# A minibinder against a GIY-YIG nuclease, substitution by substitution

The target is a GIY-YIG nuclease family protein from Candidatus Lokiarchaeota archaeon: MKGTYILVIKLSQNCIIIIGALGPISFPKGLYFYVGSAMATTGALTLLNRVKRHLLNDSRKKLHWHIDYLLKSNYAQISKVFLIPSEEKYECIIAREILKKSDDYINNFGSSDCSCKSHLFYINRLSSFELSDIIGD

The starting design is a 67-residue minibinder: NLPEVDVEIPSKYASKEKELREDGEEIAKAIKKEYGKDAKVIIPENFTLRKLFEGLKKNLEDYEKEQ

This is the structural model for those sequences.
Amino acid sequence: MKGTYILVIKLSQNCIIIIGALGPISFPKGLYFYVGSAMATTGALTLLNRVKRHLLNDSRKKLHWHIDYLLKSNYAQISKVFLIPSEEKYECIIAREILKKSDDYINNFGSSDCSCKSHLFYINRLSSFELSDIIGD
Amino acid sequence: NLPEVDVEIPSKYASKEKELREDGEEIAKAIKKEYGKDAKVIIPENFTLRKLFEGLKKNLEDYEKEQ
Repeated sequence: MKGTYILVIKLSQNCIIIIGALGPISFPKGLYFYVGSAMATTGALTLLNRVKRHLLNDSRKKLHWHIDYLLKSNYAQISKVFLIPSEEKYECIIAREILKKSDDYINNFGSSDCSCKSHLFYINRLSSFELSDIIGD
Repeated sequence: NLPEVDVEIPSKYASKEKELREDGEEIAKAIKKEYGKDAKVIIPENFTLRKLFEGLKKNLEDYEKEQ
């Protein structure tokens, strides 16, 4: 099954995490949204299997993606998963809309395959997350 | 608290609801194994960007209440 997913991630305290080639990044305590895609019909890049891989933190798992380094931290906890099964690519559309409403973003996080500034967003204030400009088509 | 799994099904995939619900249950089991808590599976009726973002906003509201 193909689709887009969103991980809602809580960081329980301020921390500095080495995110692969991005180096050490400071993460304030709080709530983060990560937007990812899984555009395969079978195998490891299906929606289910890719999300399962993010959830299962095996010490023998190779760290491939920026998100792997974040989720390896004991301070990071996934609290919710949104699954959006679709053959259409919603990832970049969703990431751009979240960017407009985020208090900060982690530059170049998870975006090497697209033109987006980031796929990981920090949300500090509810008032910044206004929905009046979301097109509901 | 417990991770929730929302499966946002576009109306053209409504015939796959059972399969998608089962996939969500597998993800909920994986969350329980990693974090030691039961997860809920929520399958909303229809997907729109507004509905998704209302869900994201609700997560922010719940987080602020827990602080």

The binder's first strand pairs with the target strand running from Ser79 to Leu83. Its first helix lies against target Leu48, Val51 and Leu55, while its second covers a hydrophobic surface that includes target Ile6, Phe33, Phe82, Ile98 and Phe129. All structures and changes in binding here are computed, not measured.

Every substitution is in the binder, and each mutant is compared with the best design so far, called the working design.

## The first helix and the paired strand

Changing glutamate 34 to arginine makes predicted binding stronger. Both side chains lie against target Leu55 and Asn57, but the hydrogen bond to the target backbone moves from Asn57 to Leu71. Arginine's long reach and hydrogen-bond donors may suit the carbonyls here. Binder Ile27 also gains contact with target Val81, and Arg34 is carried forward.

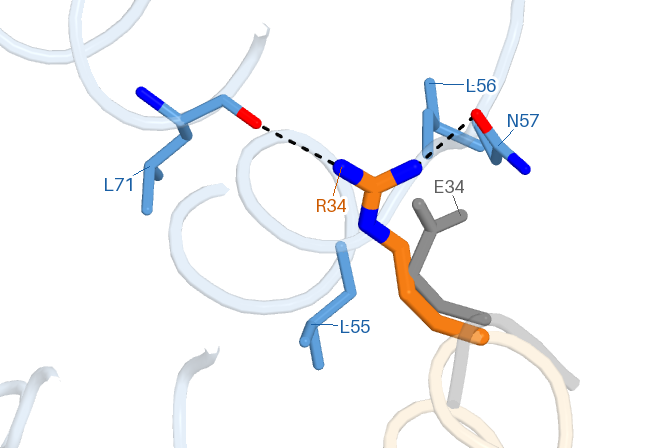
Glutamate 34 to arginine, with the old side chain gray, the new one orange, and target Leu55, Leu56, Asn57 and Leu71 blue. Here and below, any dashes link polar atoms that lie close in one sampled model; a bond that most other predictions lack is treated as absent in the text.

With aspartate 6 to histidine, the binder is predicted to bind much more tightly. Asp6, though paired in the starting model, has no stable target contact in the working design. His6 makes backbone hydrogen bonds with target Val81 and Leu83 and touches Phe82, while binder Glu4 recovers its links to target Ser79 and Lys80. Aspartate is a poor strand former, so removing it may steady the pairing. His6 joins the working design.

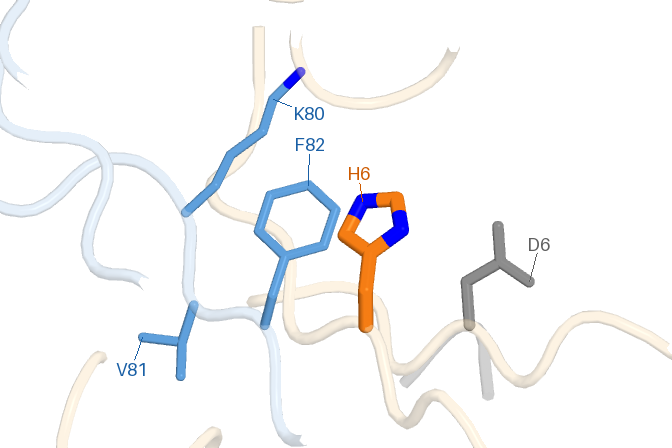
Aspartate 6 to histidine beside target Lys80, Val81 and Phe82, with the old binder laid onto the new pose.

Histidine 6 to valine leaves predicted binding about the same. Valine preserves the backbone pairing and adds contact with target Lys80, which loses its salt bridge to binder Asp62. The histidine ring seems dispensable, but the working design keeps it.

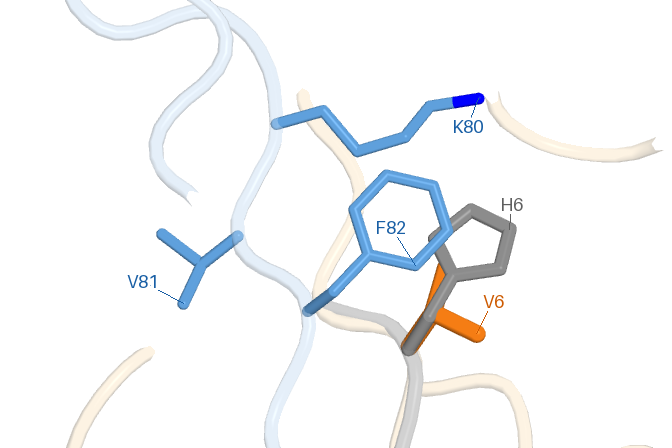
Histidine 6 to valine, with target Lys80, Val81 and Phe82.

Arginine 34 to phenylalanine makes little difference to predicted binding. In the working design, Arg34 now hydrogen-bonds to the backbone of target His54, Leu56 and Leu71. Phenylalanine gives up those bonds and rests against target Leu55, Leu56 and Asn57. Packing may compensate, or the earlier gain may owe more to removing glutamate than to adding arginine. Arg34 stays.

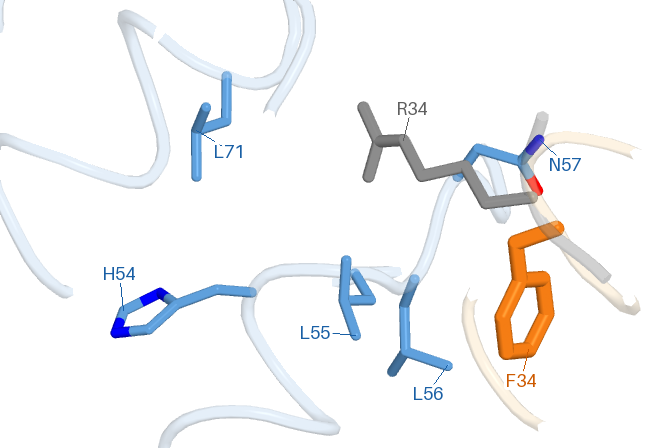
Arginine 34 to phenylalanine, with target His54 through Asn57 and Leu71.

## The strand and the second helix

A mutant combining proline 3 to aspartate, valine 7 to methionine and lysine 57 to tyrosine is predicted to bind more weakly. Asp3 and Met7 make fuller contact with the target, but Tyr57 loses target Leu131, and binder Glu4 loses its backbone bond to target Ser79. Added contact need not mean a better interface, though no single substitution can be blamed. None is kept.

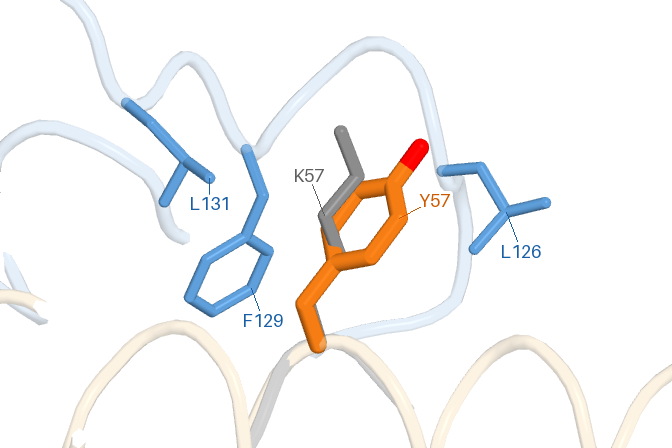
Lysine 57 to tyrosine, with target Leu126, Phe129 and Leu131.

After histidine 6 to methionine, predicted binding is essentially unchanged. Like valine, methionine maintains the pairing and touches target Lys80 and Phe82, while binder Asp62 loses its salt bridge. His6 remains.

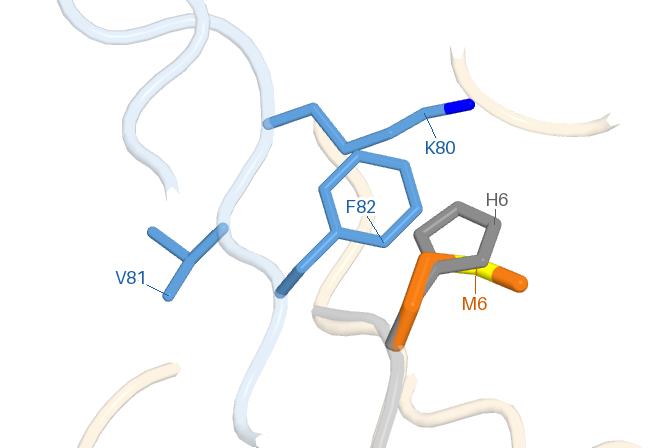
Histidine 6 to methionine, with target Lys80, Val81 and Phe82.

Histidine 6 to leucine also gives similar predicted binding and is not adopted. The backbone bonds persist, though binder Phe47 loses contact with target Tyr90. Since such different side chains serve equally at position 6, its main job appears to be backbone pairing.

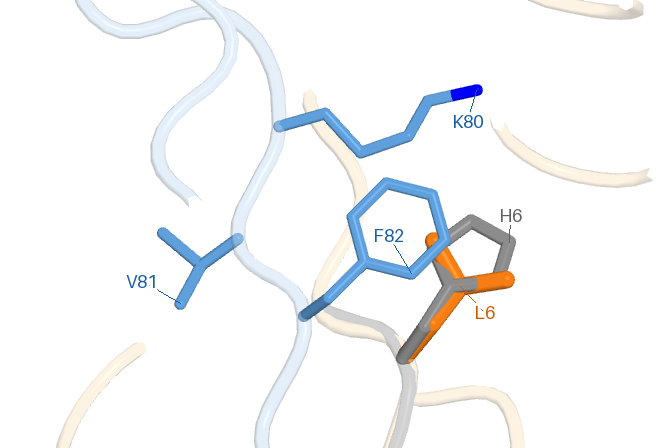
Histidine 6 to leucine, with target Lys80, Val81 and Phe82.

Together, glutamate 4 to tryptophan, leucine 56 to phenylalanine and lysine 57 to methionine make predicted binding far weaker. Trp4 keeps the strand pairing but cannot form the salt bridge with target Lys80. Positions 56 and 57 both lose stable contact with the target. Leu56 normally nestles among target Ile6, Phe33, Phe82, Ile98 and Phe129, where a rigid ring may not fit, although the combination leaves that uncertain. The mutant is set aside.

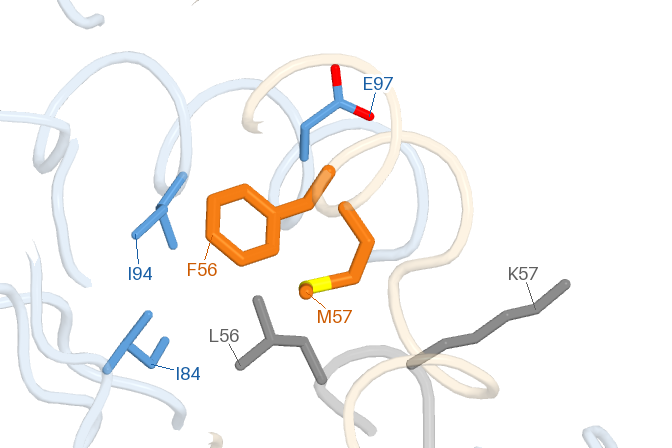
Leucine 56 to phenylalanine and lysine 57 to methionine, with target Ile84, Ile94 and Glu97 and the old binder laid onto the new pose.

With proline 3 to threonine, phenylalanine 53 to tryptophan and glutamate 54 to methionine, the modelled interface deteriorates. Thr3 meets target Ser79, and Met54 retains target Leu131. Trp53 also reaches Leu131 but loses target Ile94, Glu97 and Ile134, suggesting that the larger ring sits differently. Binder Glu4 and Arg50 lose hydrogen bonds too, and the working design stands.

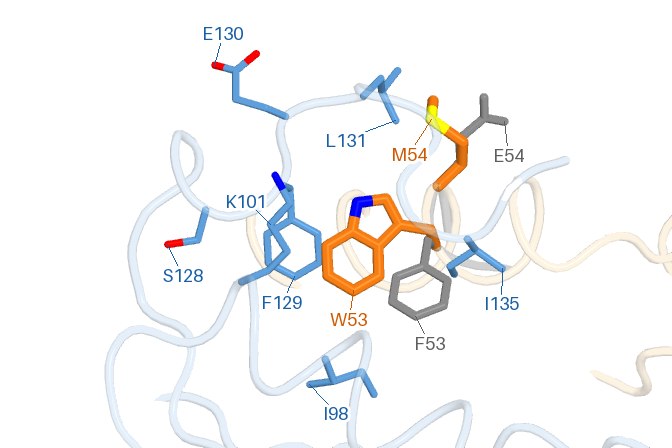
Phenylalanine 53 to tryptophan and glutamate 54 to methionine, near target Ile98, Lys101, Phe129 and Leu131.

## The first helix and its neighbors

Combining valine 5 to tryptophan, valine 7 to phenylalanine and tyrosine 35 to serine makes the binder much less likely to bind, by the model. The valines only graze the target, and their aromatic replacements find no lasting contact. Ser35 loses tyrosine's packing and hydrogen bond with target Ile78, while binder Glu4 loses target Ser79 and Lys80. A crowded strand, the missing tyrosine or both could be responsible. All are discarded.

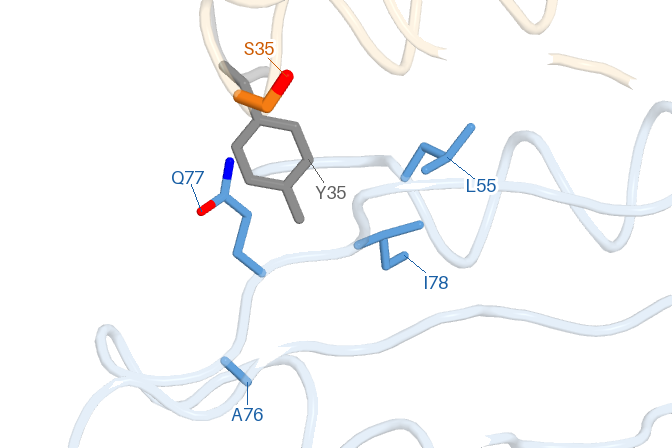
Tyrosine 35 to serine, with target Leu55, Ala76, Gln77 and Ile78.

Glutamate 26 to aspartate leaves predicted binding roughly level. The shorter side chain loses the salt bridge to target Lys52 and most of its contact with Leu48, so these interactions probably contribute little. Glu26 is retained.

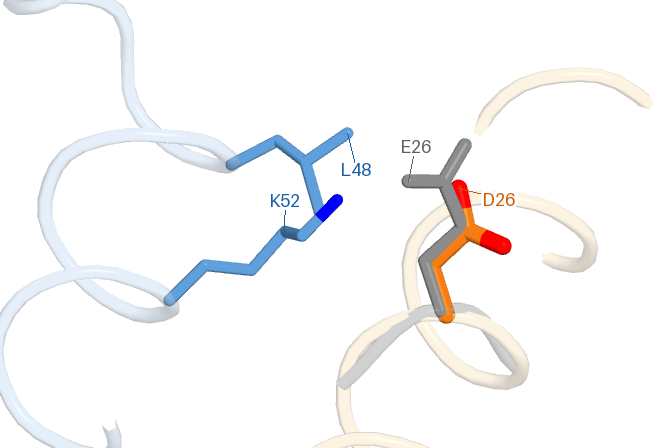
Glutamate 26 to aspartate, with target Leu48 and Lys52.

The mutant carrying histidine 6 to leucine, tyrosine 13 to histidine and glycine 24 to isoleucine is predicted to bind far more weakly. Position 6 keeps only its backbone pairing with target Val81. His13 loses tyrosine's contacts with target Met1, Ser86 and Glu87, and Ile24 finds no stable partner. Because Leu6 alone is tolerated, suspicion falls on the smaller loop residue at 13 or the added helix bulk at 24. Nothing carries forward.

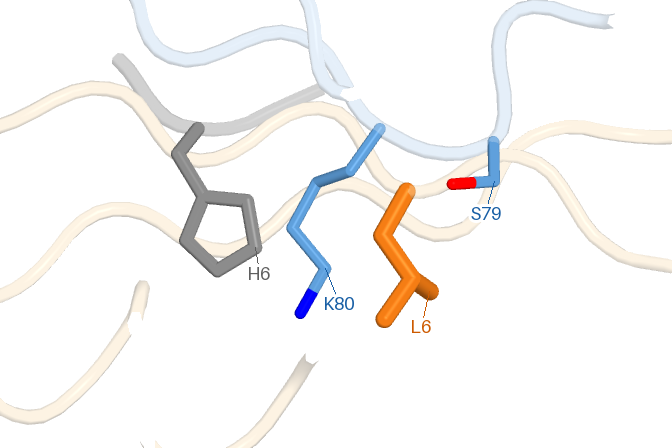
Histidine 6 to leucine near target Ser79 and Lys80, with the old binder laid onto the new pose.

## Both faces of the target strand

Isoleucine 27 to tyrosine, phenylalanine 53 to leucine and glutamate 64 to aspartate together weaken predicted binding. Tyr27 adds hydrogen bonds to the backbone of target Leu47 and Leu48. However, Leu53 no longer reaches target Ile94, Ile98, Lys101 or Phe129, and Asp64 touches target Leu126 without the former hydrogen bond. Losses along the second helix may outweigh gains along the first. The mutant is dropped.

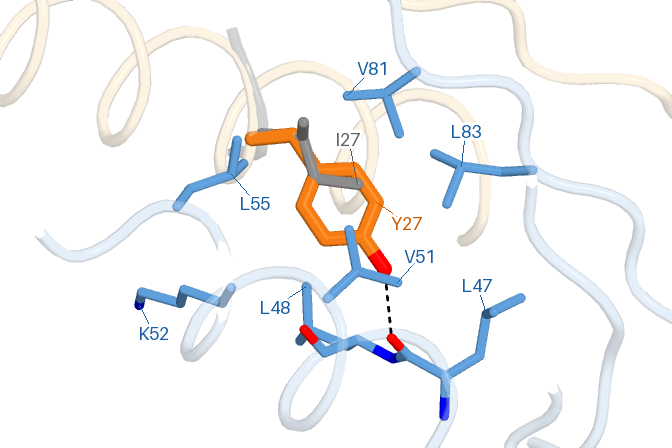
Isoleucine 27 to tyrosine, among target residues including Leu47, Leu48, Val51 and Leu83.

With glutamate 4 to proline, arginine 34 to methionine and leucine 56 to isoleucine, the modelled interface deteriorates sharply. Proline lacks a backbone amide hydrogen, and the pairing at position 4 disappears. Binder Glu8 now pairs with target Val81, suggesting that the strand has slipped. Met34 also loses arginine's hydrogen bonds, and Ile56 loses target Ile6 and Ile98, so the cause may be shared. None is retained.

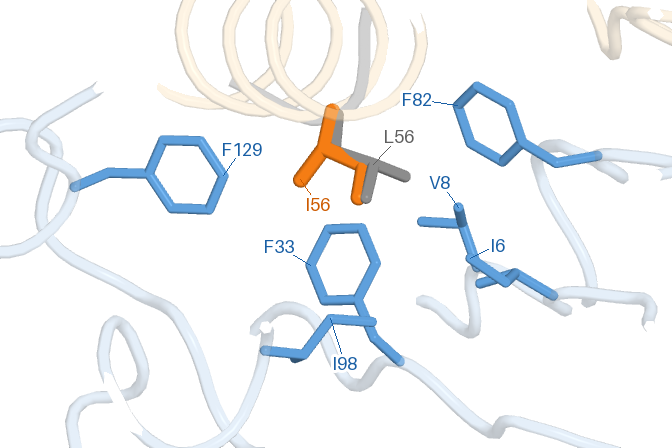
Leucine 56 to isoleucine, with target Ile6, Val8, Phe33, Phe82, Ile98 and Phe129.

A mutant with glycine 24 to aspartate, leucine 49 to asparagine and lysine 57 to leucine is far less likely to bind, by the model. Beforehand, Gly24 skims target Leu83, Leu49 skims a cluster of target isoleucines, and Lys57 lies along target Leu126, Phe129 and Leu131. Polar groups at 24 and 49 may suit those surroundings poorly, but the mutant cannot be placed reliably, so contacts cannot explain the result. It is not kept.

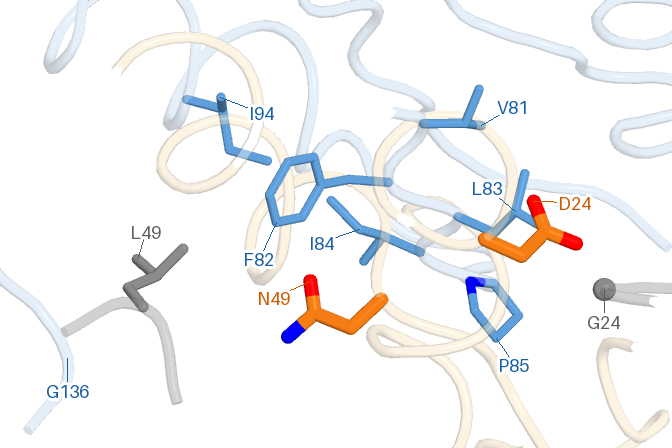
Leucine 49 to asparagine and glycine 24 to aspartate, laid onto the earlier design's pose near target Val81 through Pro85 and Ile94.

Glycine 55 to valine has no clear effect on predicted binding. Valine makes fuller contact with target Phe82, but other contacts shift, with binder Leu52 losing target Ile84, for example. Gains and losses may cancel, and Gly55 stays.

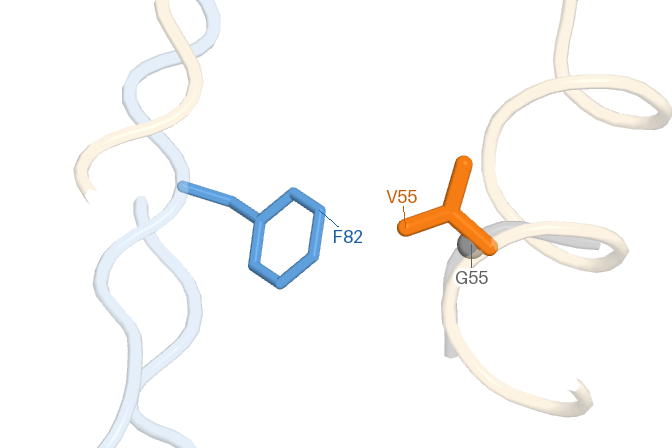
Glycine 55 to valine, beside target Phe82.

With glutamate 8 to phenylalanine, aspartate 23 to asparagine and asparagine 59 to alanine, the binder is predicted to bind more tightly. Phe8 keeps the backbone bond to target Leu83 and contact with Ile84, while its other packing moves from Phe82 to Leu83. Asn23 still touches target Leu48, and Ala59 stays against target Val8 and Lys80 without asparagine's hydrogen bond. Removing charges beside hydrophobic residues may help, but no substitution is tested alone. All three enter the working design.

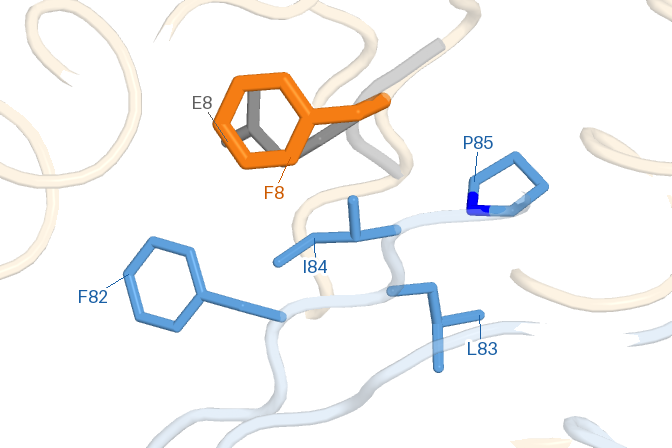
Glutamate 8 to phenylalanine, with target Phe82 through Pro85.

## The whole interface

The best design overall carries Arg34, His6, Phe8, Asn23 and Ala59, and is predicted to bind far more tightly than the start, with a confidently modelled interface.

Its sequence is: NLPEVHVFIPSKYASKEKELRENGEEIAKAIKKRYGKDAKVIIPENFTLRKLFEGLKKALEDYEKEQ

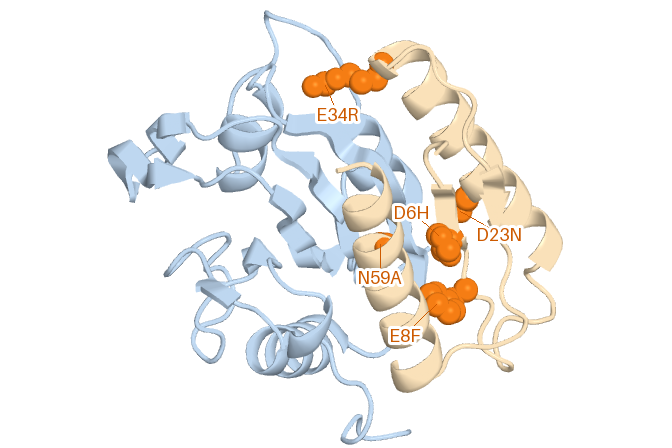
The final complex, with the target pale blue, the binder pale orange and side chains that differ from the start as orange spheres.

The predictions favor a binder strand whose positions 4, 6 and 8 pair with target Ser79, Val81 and Leu83. Glutamate at 4 adds a salt bridge, and histidine, valine, methionine or leucine at 6 is preferred to aspartate. On the binder's first helix, position 34 favors arginine or phenylalanine over glutamate. Binder Phe8, Asn23 and Ala59 are favored as a set.

On the binder's second helix, Leu52, Phe53, Leu56 and Leu60 supply hydrophobic contact, with Lys57 alongside. The predictions favor keeping the side chains at 53, 56 and 57, as well as binder Tyr13 and Tyr35. They disfavor proline at 4, large aromatics at 5 and 7, bulk or charge at 24 and a polar residue at 49, although these cautions all come from combined substitutions.